The target is a MoaD/ThiS family protein from Nitrospirales, possibly just one domain of it.

Target sequence: MVTVLLFGQSLKDIVGASELQFEITEGTTLKSLIDAHPDPLEGLMTFLAKSEVLVTVNRKVAVIDSPIRDGDTIKLTHQTNPIFDGARWHNP

Starting nanobody, numbered sequentially along the chain: QVQLVESGGGLVQAGGSLRLSCAVSGRVLDNDALGWFRQAPGKEREFVATIIAVNNQTLYADSVKGRFTISRDTAKNMVFLQMNSLKIEDTALYYCAVIDVDIFLNTPVSELEGYWGQGTQVTVSS

Predicted structure:
């Protein structure tokens, strides 16, 4: 199981959730995880390609080709000003 | 220990340009965000731009996107903010900071702990 956390309204709108969990196999990367789950994750690739999404795995900066392992937490942060958005989760 | 010294602030007419510099003394870690923040009189400090040390990925506040460019000279341990098309509302004290990326992403600006400079004043006149 890996946990994917989505920060920023644009990402949440695409995925329909702020948190998802997936089963993974050995050799999985963030890219292969997205490719394996096009509904709901396919729309994220546009944002990742623009470098407007910061990817972290277990609090360390990562990329879409980074390996992911069982128990990992992946954060995808969109928003050109994520600090304000993160501090105001209740703001619509 | 990291120390930060900003320079390049000043008075400029609206529509003009300035380039801010930040000299970073000490070790910058791969998981650090190097960034610019600003505080106008009577306002809270706000995020302006950041560049991530390990991969040079950049983020900009919506209010400055397309006008400001953050860049880095890794060999000289310098961070720059090129500010073009300046507006009166860009008037503020500008701070350079080095902050762990996870702290940066998950902490309100008013509570960010990290290494901060003393600030350089930018004043945009009409």
């Amino acid at each position: 199981m890996v946990t994917v956390l989505l920060f920023g309204q644009s990402l949440k709108d695409i995925v329909g959730a702020s948190e998802l969990q997936f089963e993974i196999t050995e050799g999985t990367t963030l890219k292969s995880l997205i490719d394996a789950h096009p509904d709901p994750l396919e729309g994220l690739m546009t944002f990742l390609a623009k470098s407007e999404v910061l990817v972290t795995v277990n609090r360390k900066v990562a990329v879409i080709d980074s390996p992911i392992r069982d128990g990992d937490t992946i954060k995808l942060t969109h928003q050109t000003n994520p600090i304000f958005d993160g501090a105001r989760w209740h703001n619509p | 220990q990291v120390q930060l010294v900003e320079s390049g602030g000043g008075l400029v007419q609206a529509g003009g340009s300035l380039r801010l510099s930040c000299a970073v003394s000490g070790r910058v870690l791969d998981n650090d965000a190097l960034g610019w923040f600003r505080q106008a009189p009577g306002k809270e400090r706000e995020f302006v731009a950041t560049i991530i040390a390990v991969n040079n990925q950049t983020l900009y506040a919506d209010s400055v996107k397309g006008r400001f460019t953050i860049s880095r000279d890794t060999a000289k341990n310098m961070v720059f903010l090129q500010m073009n098309s300046l507006k009166i509302e860009d008037t503020a004290l500008y701070y350079c900071a080095v902050i762990d990326v996870d702290i940066f992403l998950n902490t309100p600006v008013s509570e960010l702990e990290g290494y901060w400079g003393q600030g350089t004043q930018v004043t945009v006149s009409s």

All structures and outcomes here are computational predictions, and none comes from an assay.

## Step 1: Val101

We change Val101 to Thr in CDR3, where it rests against the target's Val61. Should the binder carry this change, its predicted affinity will fall. The variant has no reliable placement on the target. Threonine is about the size of valine, so the likely problem is a hydroxyl at a hydrophobic contact.

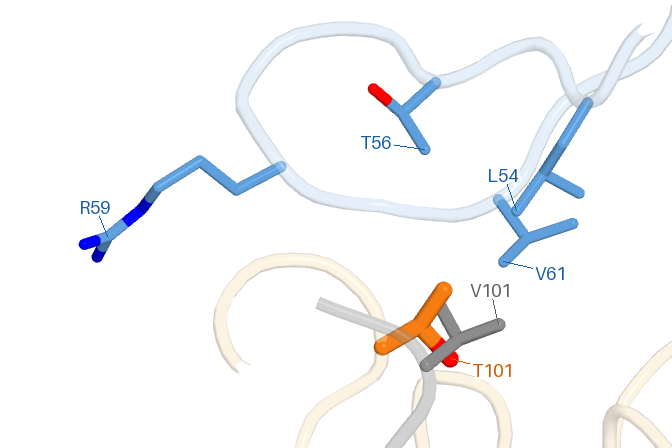
Val101 to Thr, with the old side chain in gray, the new one in orange and target Leu54, Thr56, Arg59 and Val61 in blue. Dashes in these pictures mark polar contacts in a single prediction; the description keeps to bonds found in a majority of the models.

## Step 2: Asn31, Gln57, Asn106

This step changes Asn31 to Asp, Gln57 to Asn and Asn106 to Asp. Asn31, in CDR1, hydrogen-bonds to the backbone of target Arg59 and Val61. Gln57, in CDR2, does the same with target Ser51 and Val53, while Asn106, in CDR3, grazes target Phe7 and Lys75.

The trio is expected to leave the complex about as strong as before. The binder sits differently, though: Asp31 forms salt bridges with target Arg59 and Lys75, Asp106 pairs with target Lys12, and Asn57 meets target Ala87. The new charge pairs may simply offset the lost hydrogen bonds. We keep the parent sequence, our best so far.

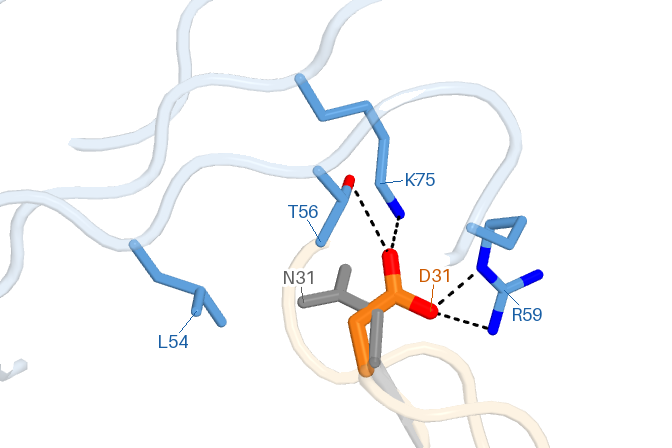
Asn31 to Asp near target Thr56, Arg59 and Lys75, with the old binder laid onto the new pose.

## Step 3: Asn31, Phe104, Asn106

Here we change Asn31 to Ser, Phe104 to Leu and Asn106 to Tyr. Asn31 supplies those backbone hydrogen bonds, Phe104 in CDR3 brushes target Ile83, and Asn106 is only lightly engaged. The combination is a large predicted loss for binding, with no dependable pose. Serine may be too short to replace Asn31, but any of the three could be responsible.

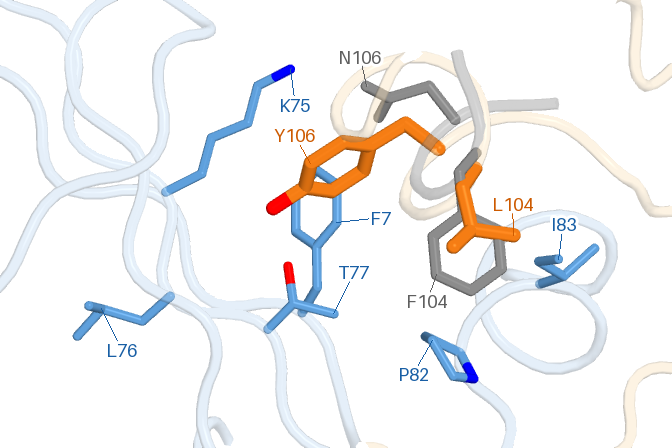
Asn106 to Tyr and Phe104 to Leu, overlaid on the parent pose near target Phe7, Lys75 and Ile83.

## Step 4: Leu105

We change Leu105 to Gly, removing a CDR3 side chain that lies against target Leu54 and Thr77. Next to the parent sequence, the variant is predicted to bind better.

Gly105 only skims target Thr77, Gln79 and Pro82, but the binder shifts. Its Phe47 now reaches target Pro82, its Leu59 meets target Glu52, and its Asp102 gains a backbone hydrogen bond with target Lys75. Less bulk and more flexibility probably let the surrounding residues settle in. This becomes the parent sequence.

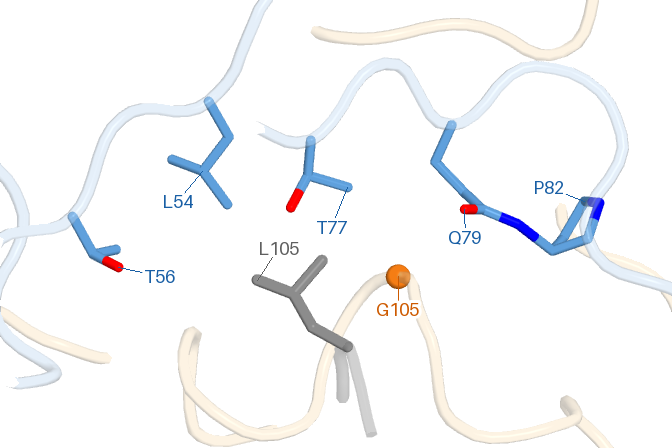
Leu105 to Gly, with target Leu54, Thr77, Gln79 and Pro82.

## Step 5: Val101, Asn106, Glu111

The changes, all in CDR3, are Val101 to Leu, Asn106 to Asp and Glu111 to Ser. In the new parent, Val101 contacts target Leu54 and Val61, Asn106 leans on target Phe7, and Glu111 forms a salt bridge with target Arg88.

Introduce all three and you get a steep decline in predicted binding. No trustworthy pose emerges. Leucine may crowd a spot sized for valine, though the other changes cloud that reading.

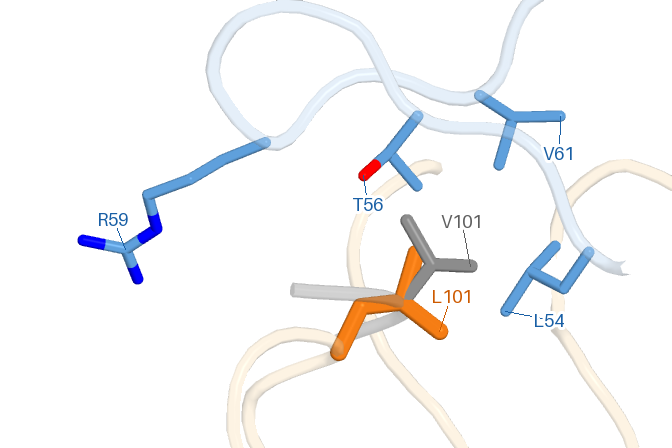
Val101 to Leu, with target Leu54, Thr56, Arg59 and Val61.

## Step 6: Asn31, Asp102, Phe104

Next come Asn31 to His, Asp102 to Tyr and Phe104 to His. Asn31 still holds the target's backbone, Asp102 forms a salt bridge with target Arg59, and Phe104 now lies against target Leu54. At a glance, the set seems to hurt predicted binding badly. The binder's position becomes uncertain, plausibly because hydrogen bonds, a charge pair and a hydrophobic contact are disturbed at once.

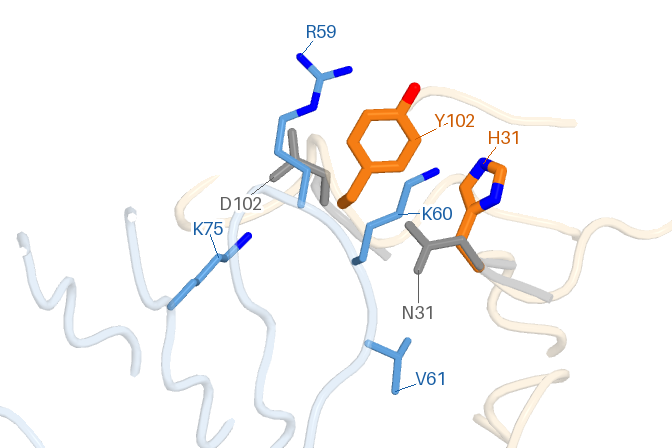
Asp102 to Tyr and Asn31 to His, overlaid on the parent pose near target Arg59, Lys60, Val61 and Lys75.

## Step 7: Val101, Phe104, Val109

We change Val101 to Tyr, Phe104 to Gln and Val109 to Met. The first two share target Leu54, while Val109, further along CDR3, just reaches target Pro82. With these changes, expected affinity drops sharply, and no clear pose remains. A bulky tyrosine and a polar glutamine may both be poor partners for that hydrophobic patch.

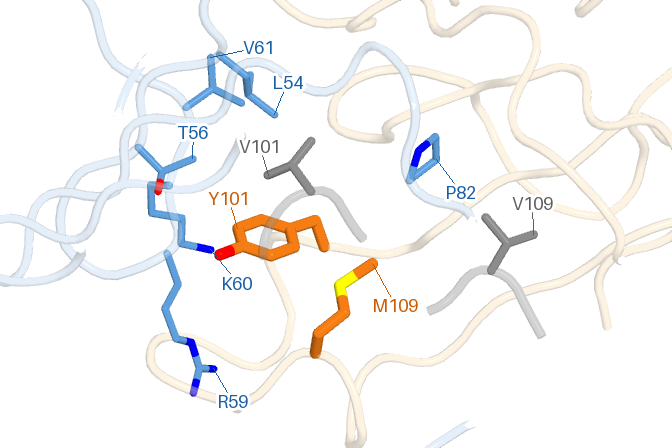
Val101 to Tyr and Val109 to Met, overlaid on the parent pose near target Leu54, Val61 and Pro82.

## Step 8: Asn31, Ile52, Ser110

This step changes Asn31 to Tyr, Ile52 to Trp and Ser110 to Tyr. Asn31 bonds to the target's backbone, Ile52 in CDR2 covers target Leu54 and Val61, and Ser110 in CDR3 has no consistent partner. Together they are expected to weaken the complex greatly. The variant cannot be placed reliably, perhaps because large rings do not fit at the closely engaged positions 31 and 52.

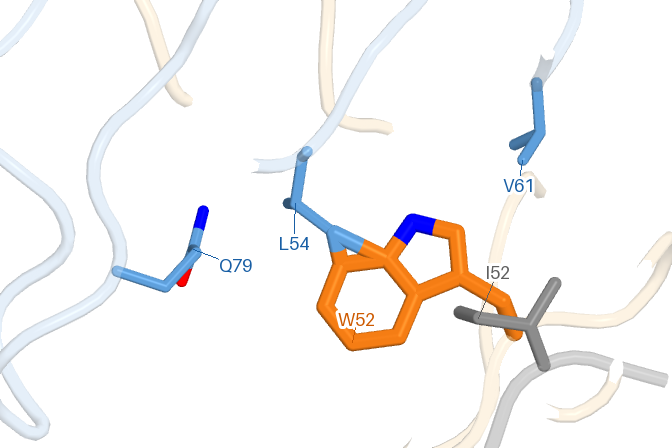
Ile52 to Trp, with target Leu54, Val61 and Gln79.

## Step 9: Asp102

We change Asp102 to Arg, replacing the acid that pairs with target Arg59 and sits by target Lys75. This is a major predicted loss for binding, leaving no credible pose. Repulsion is the likely reason, since a long, positive side chain now faces two positive target residues.

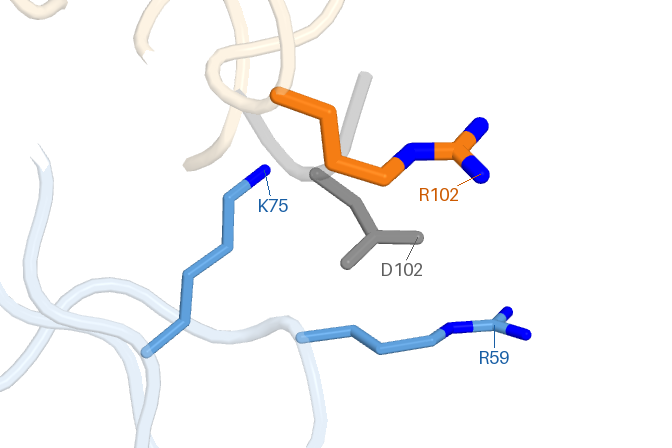
Asp102 to Arg, overlaid on the parent pose beside target Arg59 and Lys75.

## Step 10: Ile52, Asp102, Gly105

Now we change Ile52 to Val, Asp102 to Glu and Gly105 to Leu. Ile52 covers target Leu54 and Val61, Asp102 pairs with target Arg59, and Gly105 skims target Thr77. Compared with the parent sequence, this variant is predicted to bind far worse and has no settled pose. Leucine undoes step 4, but the starting design accommodates it, so the shorter valine or longer glutamate probably contributes too.

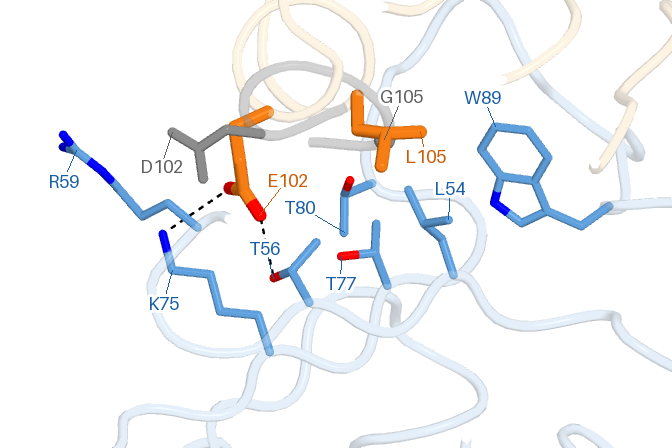
Gly105 to Leu and Asp102 to Glu, with target Leu54, Arg59, Lys75 and Thr77.

## Step 11: Val101, Asn106, Glu111

Here the changes are Val101 to Thr, Asn106 to Leu and Glu111 to His. The old residues contact the target's Leu54 and Val61, its Phe7, and its Arg88, respectively. Make these swaps and modelled binding declines steeply, with no dependable placement. Thr101 is the natural suspect, given its effect alone in step 1.

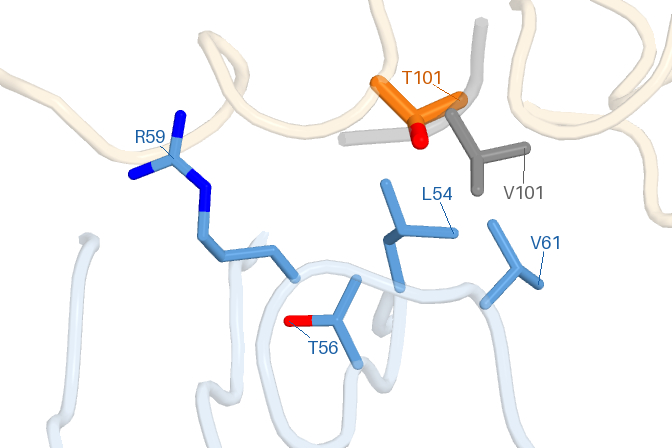
Val101 to Thr beside target Leu54, Thr56, Arg59 and Val61.

## Step 12: Asp102, Asn106, Glu111

We change Asp102 to Pro, Asn106 to Ile and Glu111 to Ile, replacing the partners of target Arg59, Phe7 and Arg88. The prediction is that this hurts binding severely. The pose is unresolved, possibly because two salt bridges disappear while proline constrains the CDR3 backbone.

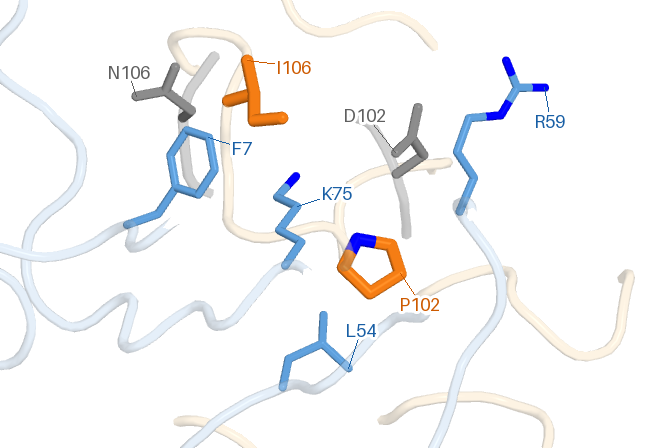
Asn106 to Ile and Asp102 to Pro, overlaid on the parent pose near target Phe7, Arg59 and Lys75.

## Step 13: Ile103, Ser110, Glu111

This step changes Ile103 to Glu, Ser110 to Leu and Glu111 to Asp. Ile103, in CDR3, grazes target Lys75, Ser110 is unengaged, and Glu111 pairs with target Arg88. If the binder carries all three, its predicted affinity holds roughly steady.

Glu103 still only grazes Lys75, Leu110 brushes target Trp89, and the shorter Asp111 loses the salt bridge. That pair seems dispensable, unless the other changes compensate. The parent sequence stays.

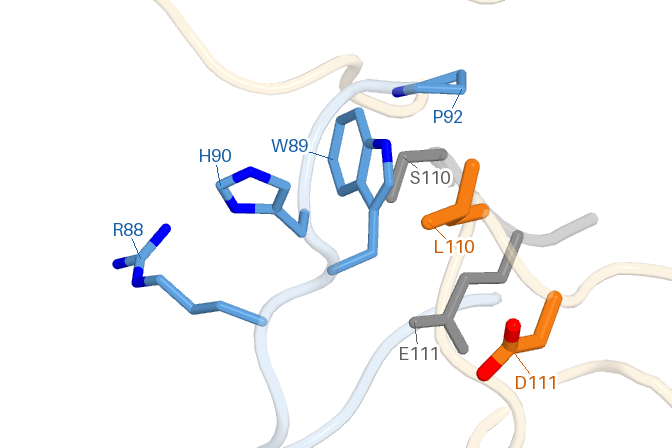
Ser110 to Leu and Glu111 to Asp, with target Arg88, Trp89 and His90.

## Step 14: Asn55

We change Asn55 to Gly in CDR2, where it makes only slight contact with target Val61. The change is expected to weaken the complex greatly, and no reliable pose survives. The contacts do not explain this, though glycine might loosen the loop that carries binder Ile52 and Gln57.

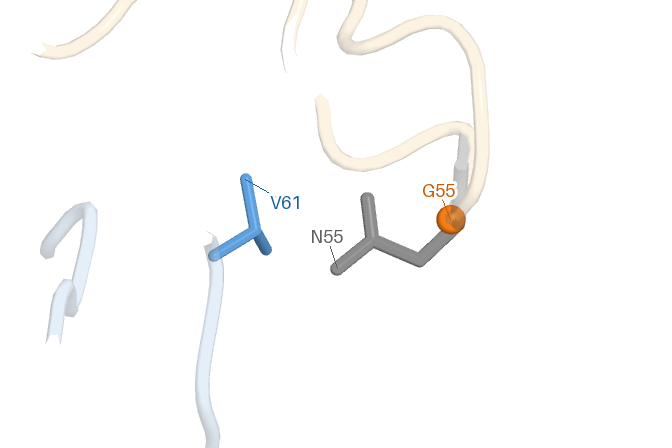
Asn55 to Gly, overlaid on the parent pose next to target Val61.

## Step 15: Ser110

We change Ser110 to Phe, at a position with no lasting target contact. This is predicted to be about neutral for binding. The ring only brushes target Arg88, so it probably buries too little surface to matter. We do not carry it forward.

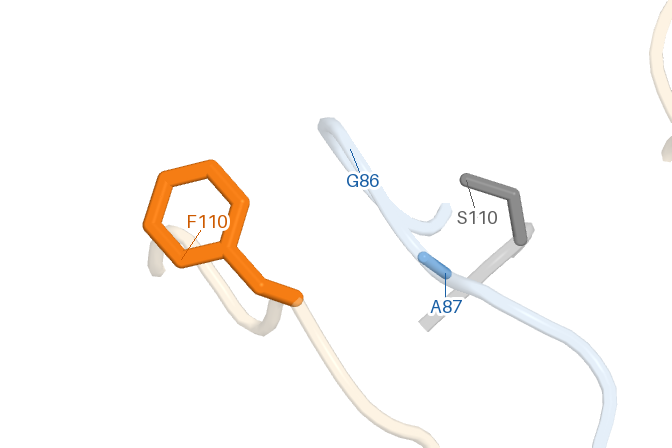
Ser110 to Phe near target Gly86 and Ala87, with the old binder laid onto the new pose.

## Step 16: Ile103, Val109, Glu111

The changes are Ile103 to Pro, Val109 to Gly and Glu111 to Met. The first two lightly contact target Lys75 and Pro82, respectively, and Glu111 pairs with target Arg88. Against the parent sequence, the variant is predicted to bind much worse, with no clear pose. Since step 13 tolerates losing that salt bridge, proline and glycine reshaping CDR3 seems a likelier cause.

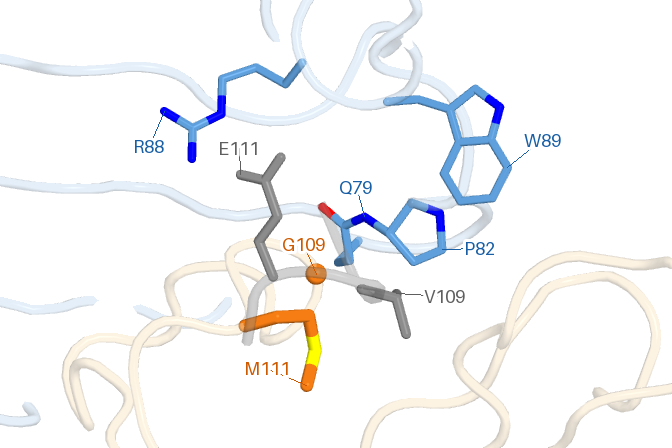
Glu111 to Met and Val109 to Gly, overlaid on the parent pose near target Pro82, Arg88 and Trp89.

## Step 17: Asn106, Pro108, Ser110

We change Asn106 to Phe, Pro108 to Ala and Ser110 to Tyr, all in CDR3. Asn106 leans on target Phe7, and the other two have no regular partner. Introduce them and you get a large improvement in predicted binding.

The binder shifts: Phe106 lies against target Gly86, Tyr110 grazes it, and Ala108 stays free. Binder Phe37, Asp62 and Ala97 gain contacts with target Pro82, Gln79 and Trp89, respectively, while Asp102 loses its backbone hydrogen bond with target Lys75. A rearranged CDR3 may let the target's C-terminal stretch lie along the nanobody, but no single change can claim the credit. All three are kept.

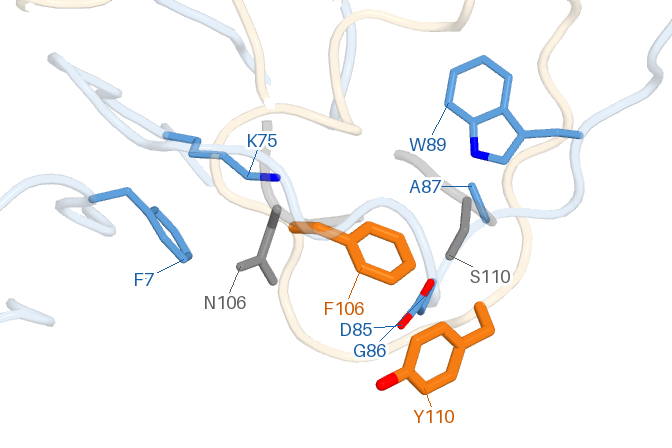
Asn106 to Phe and Ser110 to Tyr, with target Phe7, Gly86, Ala87 and Trp89.

## What this target wants

The best design combines Leu105 to Gly, Asn106 to Phe, Pro108 to Ala and Ser110 to Tyr. It is predicted to bind far better than the start, with moderate confidence in the interface.

Final sequence: QVQLVESGGGLVQAGGSLRLSCAVSGRVLDNDALGWFRQAPGKEREFVATIIAVNNQTLYADSVKGRFTISRDTAKNMVFLQMNSLKIEDTALYYCAVIDVDIFGFTAVYELEGYWGQGTQVTVSS

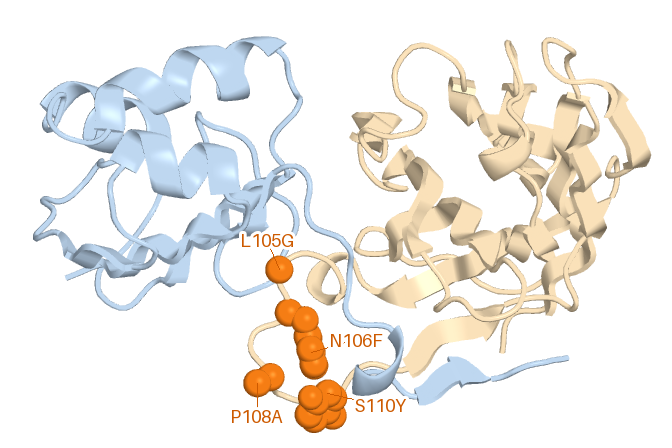
The whole final complex, with the target in pale blue, the binder in pale orange and side chains that differ from the start as orange spheres.

The predictions favor hydrophobic cover for target Leu54 and Val61, supplied by binder Ile52, Val54, Val101 and Phe104. They also favor an aspartate at binder position 102, facing target Arg59 and Lys75. Binder Asn31 and Gln57 add amides that hydrogen-bond to the target's backbone.

The target's C-terminal stretch provides a second surface, largely met by aromatics. Binder Phe37 and Phe47 contact target Pro82, binder Phe106 contacts target Gly86, and binder Trp116 contacts target Phe84 and Trp89. Binder Leu112, Gly114 and Trp116 make backbone hydrogen bonds with target Arg88 and His90, and binder Glu113 forms a salt bridge with that arginine. Apart from position 106, these residues are never varied, so their roles rest on the modelled structure.

Within the binder, the predictions favor glycine over leucine at 105 and leave room for variety at 110. They argue against threonine at 101, a positive charge at 102 and glycine at 55. Extra bulk at 31, 52 or 101 also looks risky, though that evidence comes only from combined changes.